# Substitutions in a nanobody modelled against an HPt domain

The target was an HPt domain-containing protein from *Marispirochaeta aestuarii*, of which the sequence shown may be a single domain. The binding site was a mostly helical surface on which hydrophobic side chains lay among polar and charged ones. The binder was a nanobody, numbered here sequentially along its chain. All structures and binding outcomes were predictions, with no affinity measurements behind them.

Target sequence: METPFNQSMLQEIYEGDTDLFMELMEMVQNRVFDDMEEIRTLIRRNEHRQLRHKVHQTKSMLVSIAAGPSVSAAENLEAAVREGRDAEYSSLFSSLVFEIRALIAYYKEGNWRSHF

Starting nanobody: QVQLVESGGGLVQAGGSLRLSCTASGRAEGFPLVAWFRQAPGKERDRVSAISWPLGLTWYHDSVKGRFTISRDNAKNTVYLQMNSLKPEDTAVYYCAAFEYPGGHLTRADAYWGQGTQVTVSS

Co-folded model of the target and the binder:
Amino acid sequence: METPFNQSMLQEIYEGDTDLFMELMEMVQNRVFDDMEEIRTLIRRNEHRQLRHKVHQTKSMLVSIAAGPSVSAAENLEAAVREGRDAEYSSLFSSLVFEIRALIAYYKEGNWRSHF
Amino acid sequence: QVQLVESGGGLVQAGGSLRLSCTASGRAEGFPLVAWFRQAPGKERDRVSAISWPLGLTWYHDSVKGRFTISRDNAKNTVYLQMNSLKPEDTAVYYCAAFEYPGGHLTRADAYWGQGTQVTVSS
């Protein structure tokens, strides 16, 4: 079963430095759901350029914390936006929200520490 | 194809300053996370500072907090480390590293490392 974080990437990036990881996670937790609401609004209004930009920023934030499944979901949405595949936006966005919720729940449980 | 090049190292007296640069080439986009590391002879490599995008989080090891400042110039694809109030214990080879997921594959992370730049702080 795949965890919400890529464990080998966490080890390589942070080399056991939980303080840096926790600071980044705090910033993500304080911002990510506001970003999801912004993306939802941009999809509803079909604001292609701003949607592309916001999804790209969200993906980059998720990469910095090695959030593998969330990065994949963000990449799928980003590709659909880049290619104008409007019919897929809602389902791909829902997948992204699901993975982000799983990520936050897992982080709060504390089990991620066993992989540092 | 991606290359990181550090510059700005040298010899400086204690209390002096240096500014290191890390410039990425072979890639149009910046990296979500860039960090400076240092390694003194016979010691393990330590993370000195890091900067993220788009949040702009800056992080500093306690030993350099208040003396070093990390910043980024996106137009030049360059990350800087301003080092003030240098001490002999800051003597090391300094490396920058940048991290990404290659091609969306989540089972492997790419880390790109520069060749390093020597910083020597004399008393």

In the starting model, the nanobody's CDR1 loop lay against target His56, Ser60 and Val63. CDR2 covered a patch that included target Leu20, Leu24, Met27 and Met61, while CDR3 reached target Met9, Ile13 and Val71. Framework Arg45 and Arg47 formed salt bridges with target Glu15 and Asp17, respectively.

Each mutant was made from, and compared with, the best design so far, called the parent. All substitutions were in the nanobody.

## P32R, L106M and T107E

Pro32 in CDR1 rested on target Ser60 and Val63. In CDR3, Leu106 lay against target Gly68, Val71 and Ser72 and made a backbone hydrogen bond to Asn6, while Thr107 grazed Asn6 and Ser8. The triple mutant was disfavored by the calculation and had no reliable binding geometry. Arginine may have been costly beside a valine, but the three effects could not be separated.

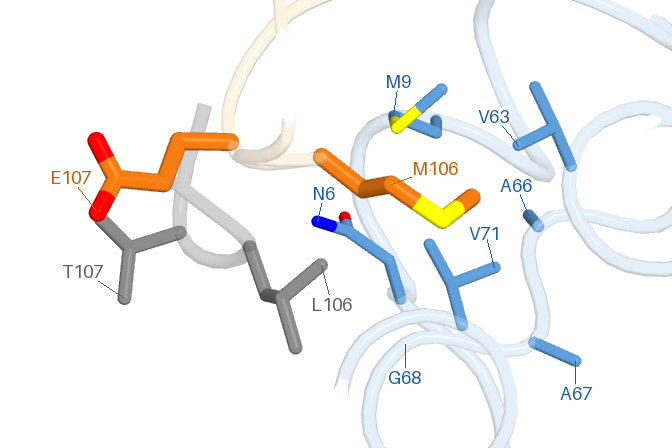
L106M and T107E near target Asn6, Met9 and Val71, with old side chains gray, new ones orange and target residues blue. In every panel, a dashed line is a polar contact in that particular model; the description keeps to bonds found in a majority of the models.

## P54N

Pro54 in CDR2 touched target Gln57, Ser60 and Met61. Replacing it with asparagine was predicted to impair binding. The mutant could not be placed with confidence; in this parent, the proline may have helped hold the loop in shape.

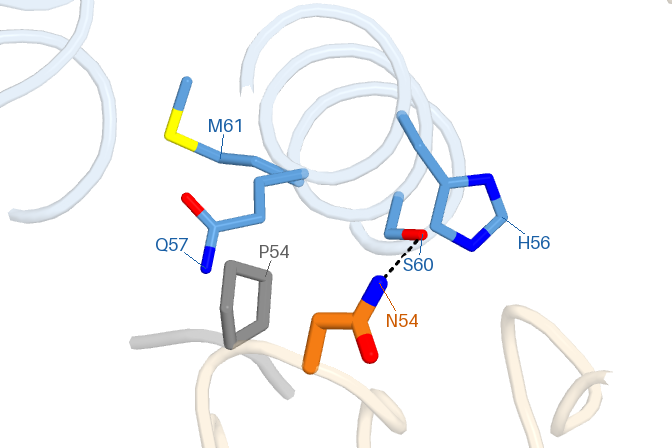
P54N beside target Gln57, Ser60 and Met61.

## L57H and F99S

Leu57 in CDR2 contacted target Glu23, Leu24 and Met27, and Phe99 in CDR3 contacted Glu12 and Ile13. Computed binding went down, and no dependable complex emerged. Both substitutions put polar groups against largely nonpolar partners, so either could have been responsible.

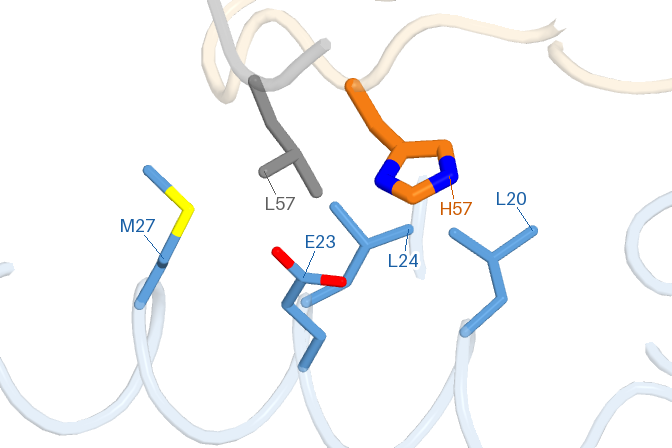
L57H among target Leu20, Glu23, Leu24 and Met27.

## A28V, Y101T and L106P

Ala28 in CDR1 had no steady partner. Tyr101 in CDR3 spanned target Asn6, Met9, Val63 and Val71, and Leu106 lay by Gly68 and Val71. The calculation disfavored this combination and left its orientation uncertain. Threonine would cover less surface than tyrosine, and proline could have distorted CDR3, but neither was tested alone.

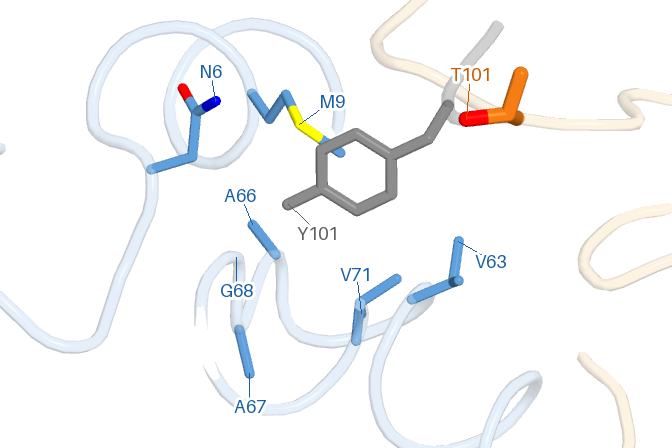
Y101T near target Asn6, Met9, Val63 and Val71.

## P32V and Y101R

Pro32 and Tyr101 both touched target Val63. Changing them together was predicted to impair binding, and the model gave no trustworthy contacts. A charge near target Met9 and Val71, or the loss of proline's rigidity, could have contributed.

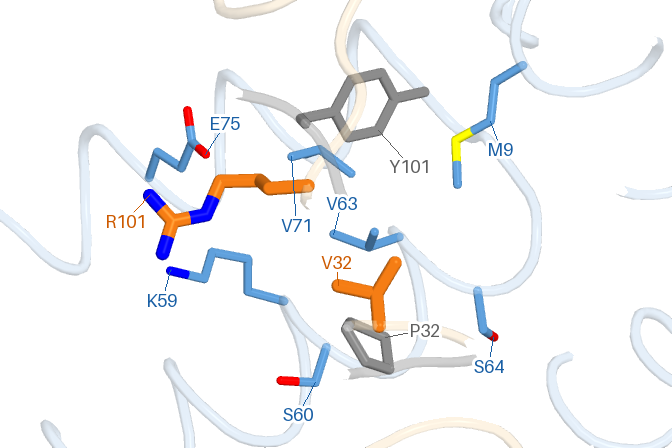
Y101R and P32V near target Met9, Ser60, Val63 and Val71.

## L57V, Y101Q and L106Y

Leu57 lay on the target's Leu24 and Met27 patch, while Tyr101 and Leu106 shared target Val71. Computed binding was about unchanged, although the nanobody shifted. Val57 kept the leucine's partners, Gln101 only brushed target Lys59 and Glu75, and Tyr106 settled on Met9. Binder Trp59 gained a hydrogen bond to target Asp17 and binder Arg108 reached Glu12, perhaps offsetting contacts lost by binder Phe37, Phe99 and Ala109.

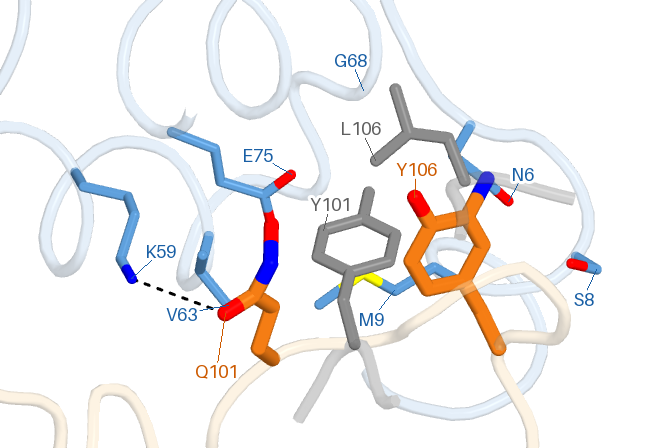
Y101Q and L106Y near target Met9, Lys59 and Glu75.

## L55M and L106F

Leu55 in CDR2 touched target Met27, Arg31 and Met61; Leu106 touched Gly68, Val71 and Ser72. The calculation neither favored nor disfavored the mutant. Met55 kept the same partners, as suited another flexible hydrophobic residue. Phe106 moved onto target Met9, which binder Ala109 released, and binder Arg108 met Glu12. Contacts seemed to have been traded without net gain.

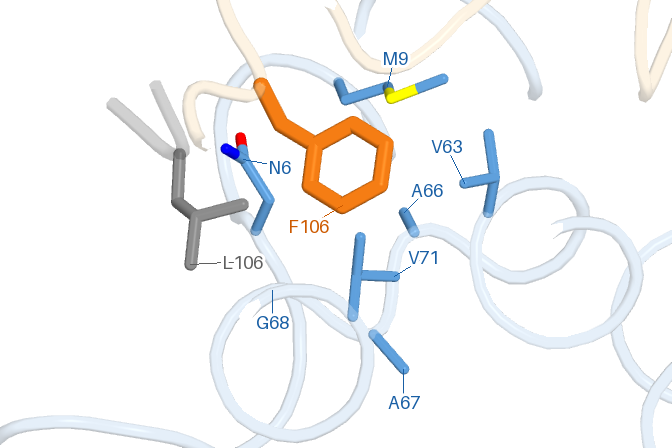
L106F near target Asn6, Met9 and Val71.

## L55D

Leu55 sat against target Met27 and Met61, with Arg31 alongside. Aspartate here was predicted to impair binding, and no convincing complex formed. Any attraction to the arginine was probably outweighed by the cost of stripping water from a carboxylate between methionines.

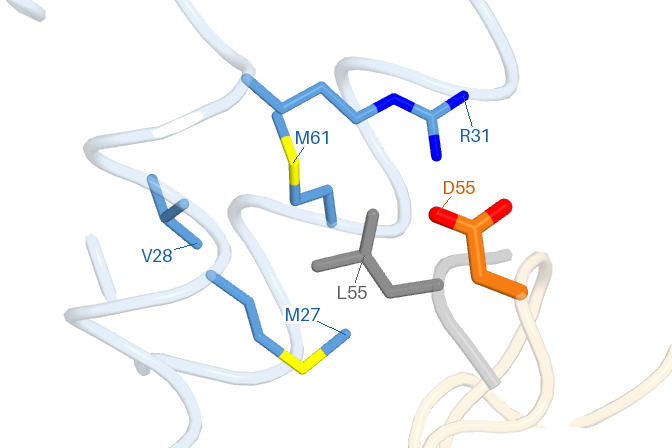
L55D, laid onto the parent's pose, beside target Met27, Val28, Arg31 and Met61.

## L57F and T107L

Leu57 contacted target Glu23, Leu24 and Met27, whereas Thr107 only skimmed Asn6 and Ser8. Computed binding went up, and this mutant became the parent. Phe57 retained the old contacts and added target Leu20, while Leu107 remained peripheral. Wider coverage of the hydrophobic patch was a plausible cause, though neither substitution was isolated.

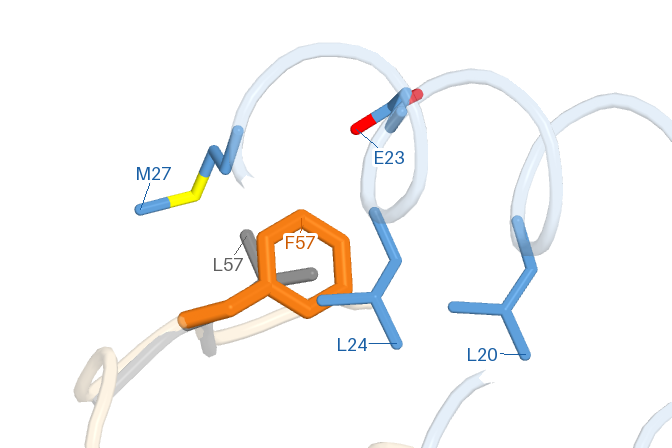
L57F against target Leu20, Glu23, Leu24 and Met27.

## L55F

In the new parent, Leu55 nestled against target Met27, Val28, Arg31 and Met61. Phenylalanine was strongly disfavored by the calculation, which found no secure placement. The rigid ring may not have fitted with the surrounding loops arranged as they were.

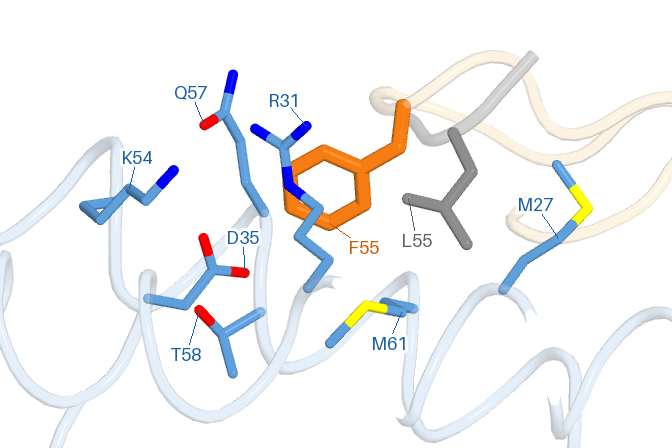
L55F near target Met27, Arg31, Gln57 and Met61.

## F99T

Phe99 covered target Glu12 and Ile13. With threonine in its place, computed binding went down sharply and the complex became uncertain. Together with the earlier mutant carrying serine, this suggested that a small polar residue could not replace the ring over Ile13.

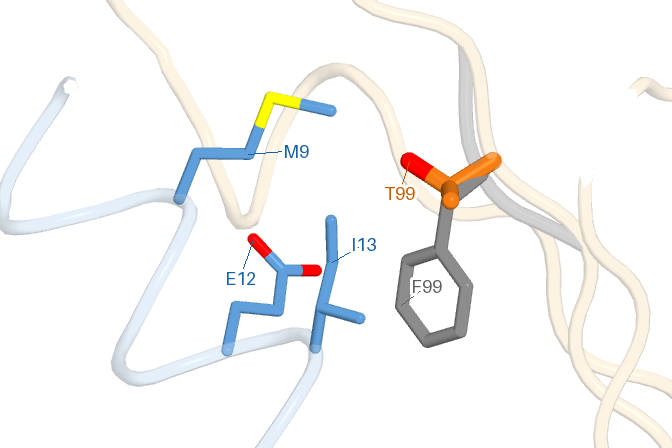
F99T, laid onto the parent's pose, beside target Met9, Glu12 and Ile13.

## L107N

Leu107 made only glancing contact with target Asn6 and Ser8. The change to asparagine was predicted to impair binding. Asn107 grazed the same residues, so the contacts did not explain the loss.

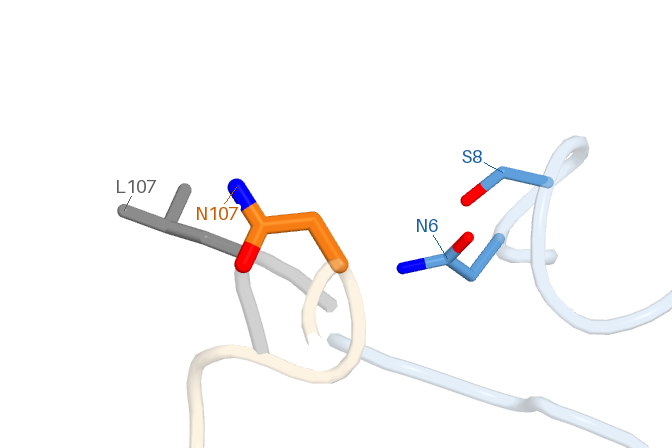
L107N beside target Asn6 and Ser8.

## P54S and G103S

Pro54 lay against target Gln57 and Ser60, with Met61 nearby, and Gly103 in CDR3 just reached Glu75. The pair was disfavored by the calculation, and its docking was unresolved. Proline restricts the backbone and glycine permits unusual turns, so either substitution might have altered a loop.

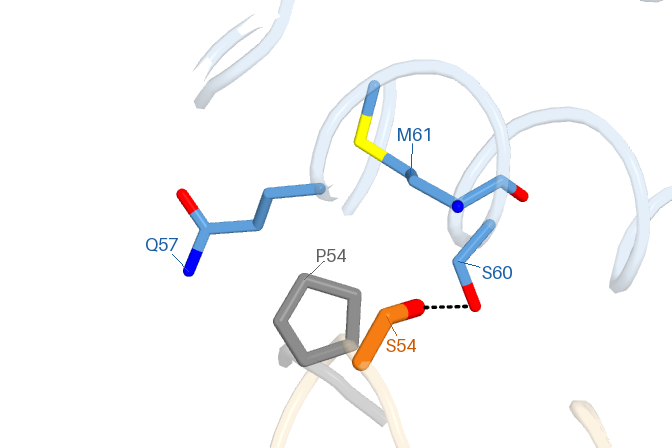
P54S near target Gln57, Ser60 and Met61.

## P32L

Pro32 still rested on target Ser60 and Val63. Leucine was predicted to impair binding severely, leaving no credible arrangement of the complex. Hydrophobicity alone was evidently insufficient at this position; shape probably mattered too.

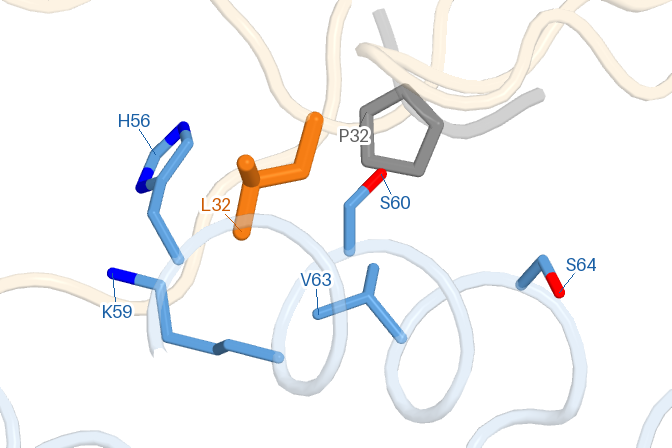
P32L near target His56, Ser60, Val63 and Ser64.

## W59S

Trp59 in CDR2 lay over target Leu20. Computed binding went down when it became serine. Ser59 scarcely reached the leucine, and the likely cost was the loss of nonpolar surface buried by the indole ring.

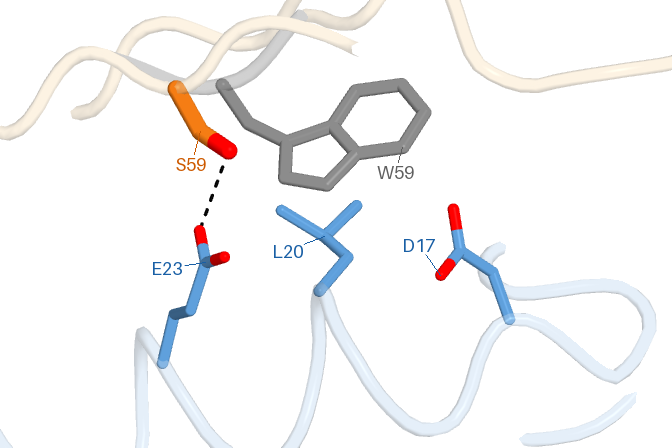
W59S near target Asp17, Leu20 and Glu23.

## P32F, L55F and L107W

Pro32 touched target Ser60 and Val63, Leu55 sat by Met27 and Met61, and Leu107 skirted Asn6 and Ser8. The triple mutant was strongly favored by the calculation and became the parent.

The nanobody shifted on the target. Phe32 contacted target Ile13, Val63 and Ser64. Phe55 lay among Leu24, Met27, Ser60, Met61 and Ser64, with a backbone hydrogen bond to Arg31, and Trp107 covered Asn6, Gly68, Val71 and Ser72. Binder Trp59 reached target Glu23 and binder Tyr101 hydrogen-bonded to Glu75, while binder Glu29 and Trp53 left target His56.

L55F alone had been strongly disfavored in the same parent, so its effect depended on one or both companions. The shift may have made room for the rings to bury more surface, but no single substitution could be credited.

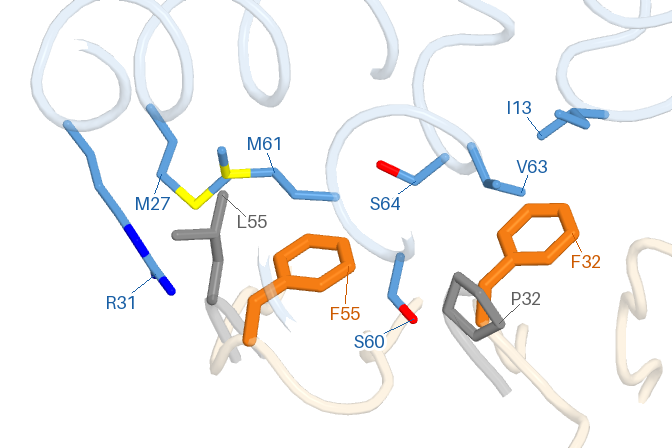
L55F and P32F among target Ile13, Met27, Met61, Val63 and Ser64.

## F32M and W59Y

Phe32 bridged target Ile13, Val63 and Ser64, and Trp59 contacted Leu20 and Glu23. Computed binding fell steeply for this mutant, which had no well-defined position on the target. Losing the rigid ring at position 32 or shrinking the one at 59 could each have loosened the fit.

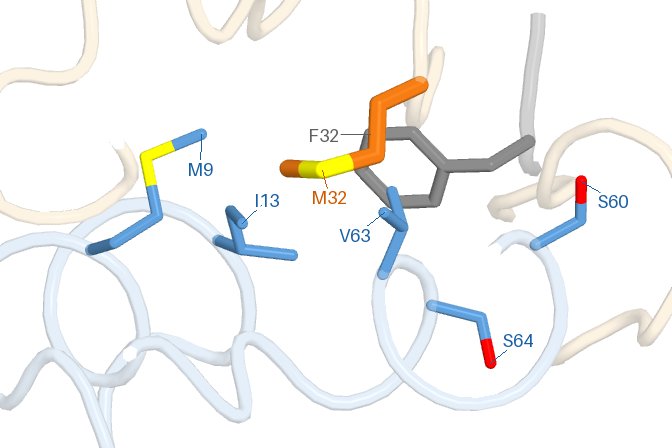
F32M near target Ile13, Val63 and Ser64.

## P54N

In the shifted parent, Pro54 touched target Gln57 and Ser60 but no longer Met61. Asparagine was predicted to improve binding, and the mutant became the parent. Asn54 made a hydrogen bond with target Gln57 through a backbone atom, and binder Phe55 also reached Gln57. Binder His105 gained hydrogen bonds to target Ser72 and Glu75, although binder Ala109 lost one to Glu12.

This substitution had been disfavored in the starting design. The shift had probably left position 54 in surroundings better suited to a polar, less constrained residue.

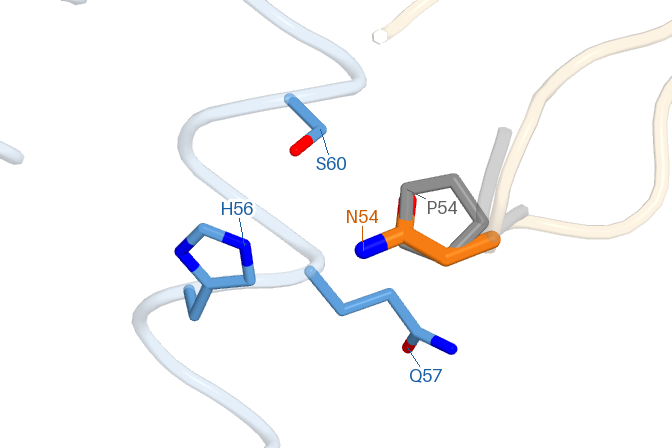
P54N beside target His56, Gln57 and Ser60.

## A109V

Ala109 in CDR3 contacted target Glu12 and Ile13. Valine left computed binding essentially level, and the parent was retained. Val109 added target Met9 and a backbone hydrogen bond to Glu12, but binder Phe99 lost Ile13, so the gains may have been cancelled.

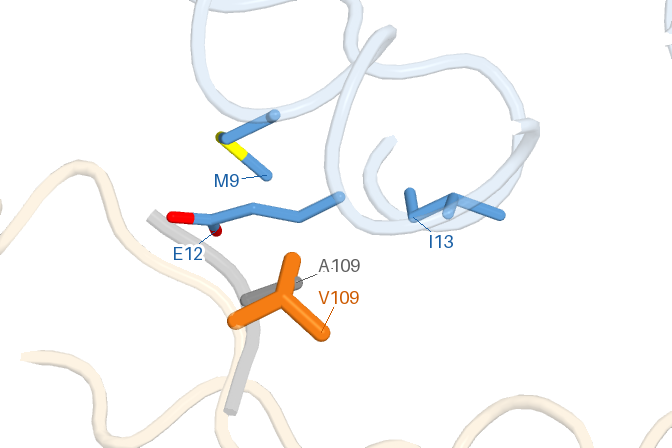
A109V beside target Met9, Glu12 and Ile13.

## The design with P32F, P54N, L55F, L57F and T107W

The best design carried these five substitutions. Its interface was modelled with confidence, and it was predicted to bind far better than the starting nanobody.

Final nanobody: QVQLVESGGGLVQAGGSLRLSCTASGRAEGFFLVAWFRQAPGKERDRVSAISWNFGFTWYHDSVKGRFTISRDNAKNTVYLQMNSLKPEDTAVYYCAAFEYPGGHLWRADAYWGQGTQVTVSS

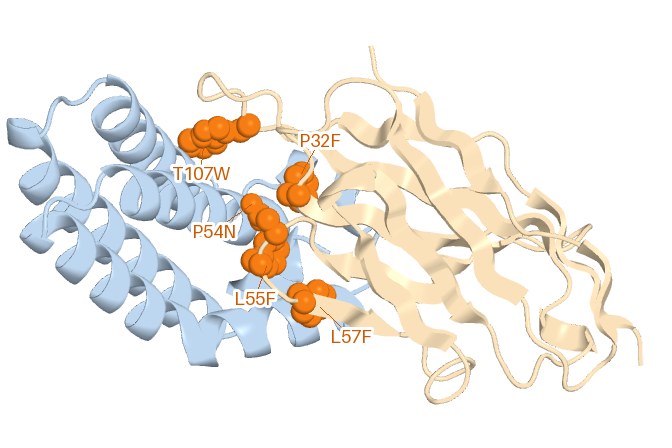
The whole final complex, with the target pale blue, the binder pale orange and side chains that differ from the start as orange spheres.

## What the predictions favored at this site

The predictions favored aromatic side chains spread across the target's hydrophobic surfaces. Binder Phe55, Phe57 and Trp59 covered the patch formed by target Leu20, Leu24, Met27 and Met61. Binder Phe32 and Phe99 met target Ile13, with Phe32 also reaching Val63, and binder Trp107 lay over target Gly68, Pro69 and Ser72. The rings at 32, 55 and 107 were favored as a set.

Polar contacts bordered this core. Binder Arg45, Arg47 and Lys65 paired with target Glu15, Asp17 and Glu23, although these framework positions were never varied. Binder Tyr101, Gly104 and His105 hydrogen-bonded to target Glu75, and His105 also bonded to Ser72 and Asn76. Asparagine at binder position 54, beside target Gln57, was favored only after the aromatic set was in place.

The calculations argued against aspartate at binder position 55, small polar residues at 59 and 99, leucine at 32 and asparagine at 107. Larger residues at 106 and 109 brought no predicted gain in the mutants tested. Above all, they favored judging each substitution in its own parent, since both L55F and P54N fared differently once other positions had changed.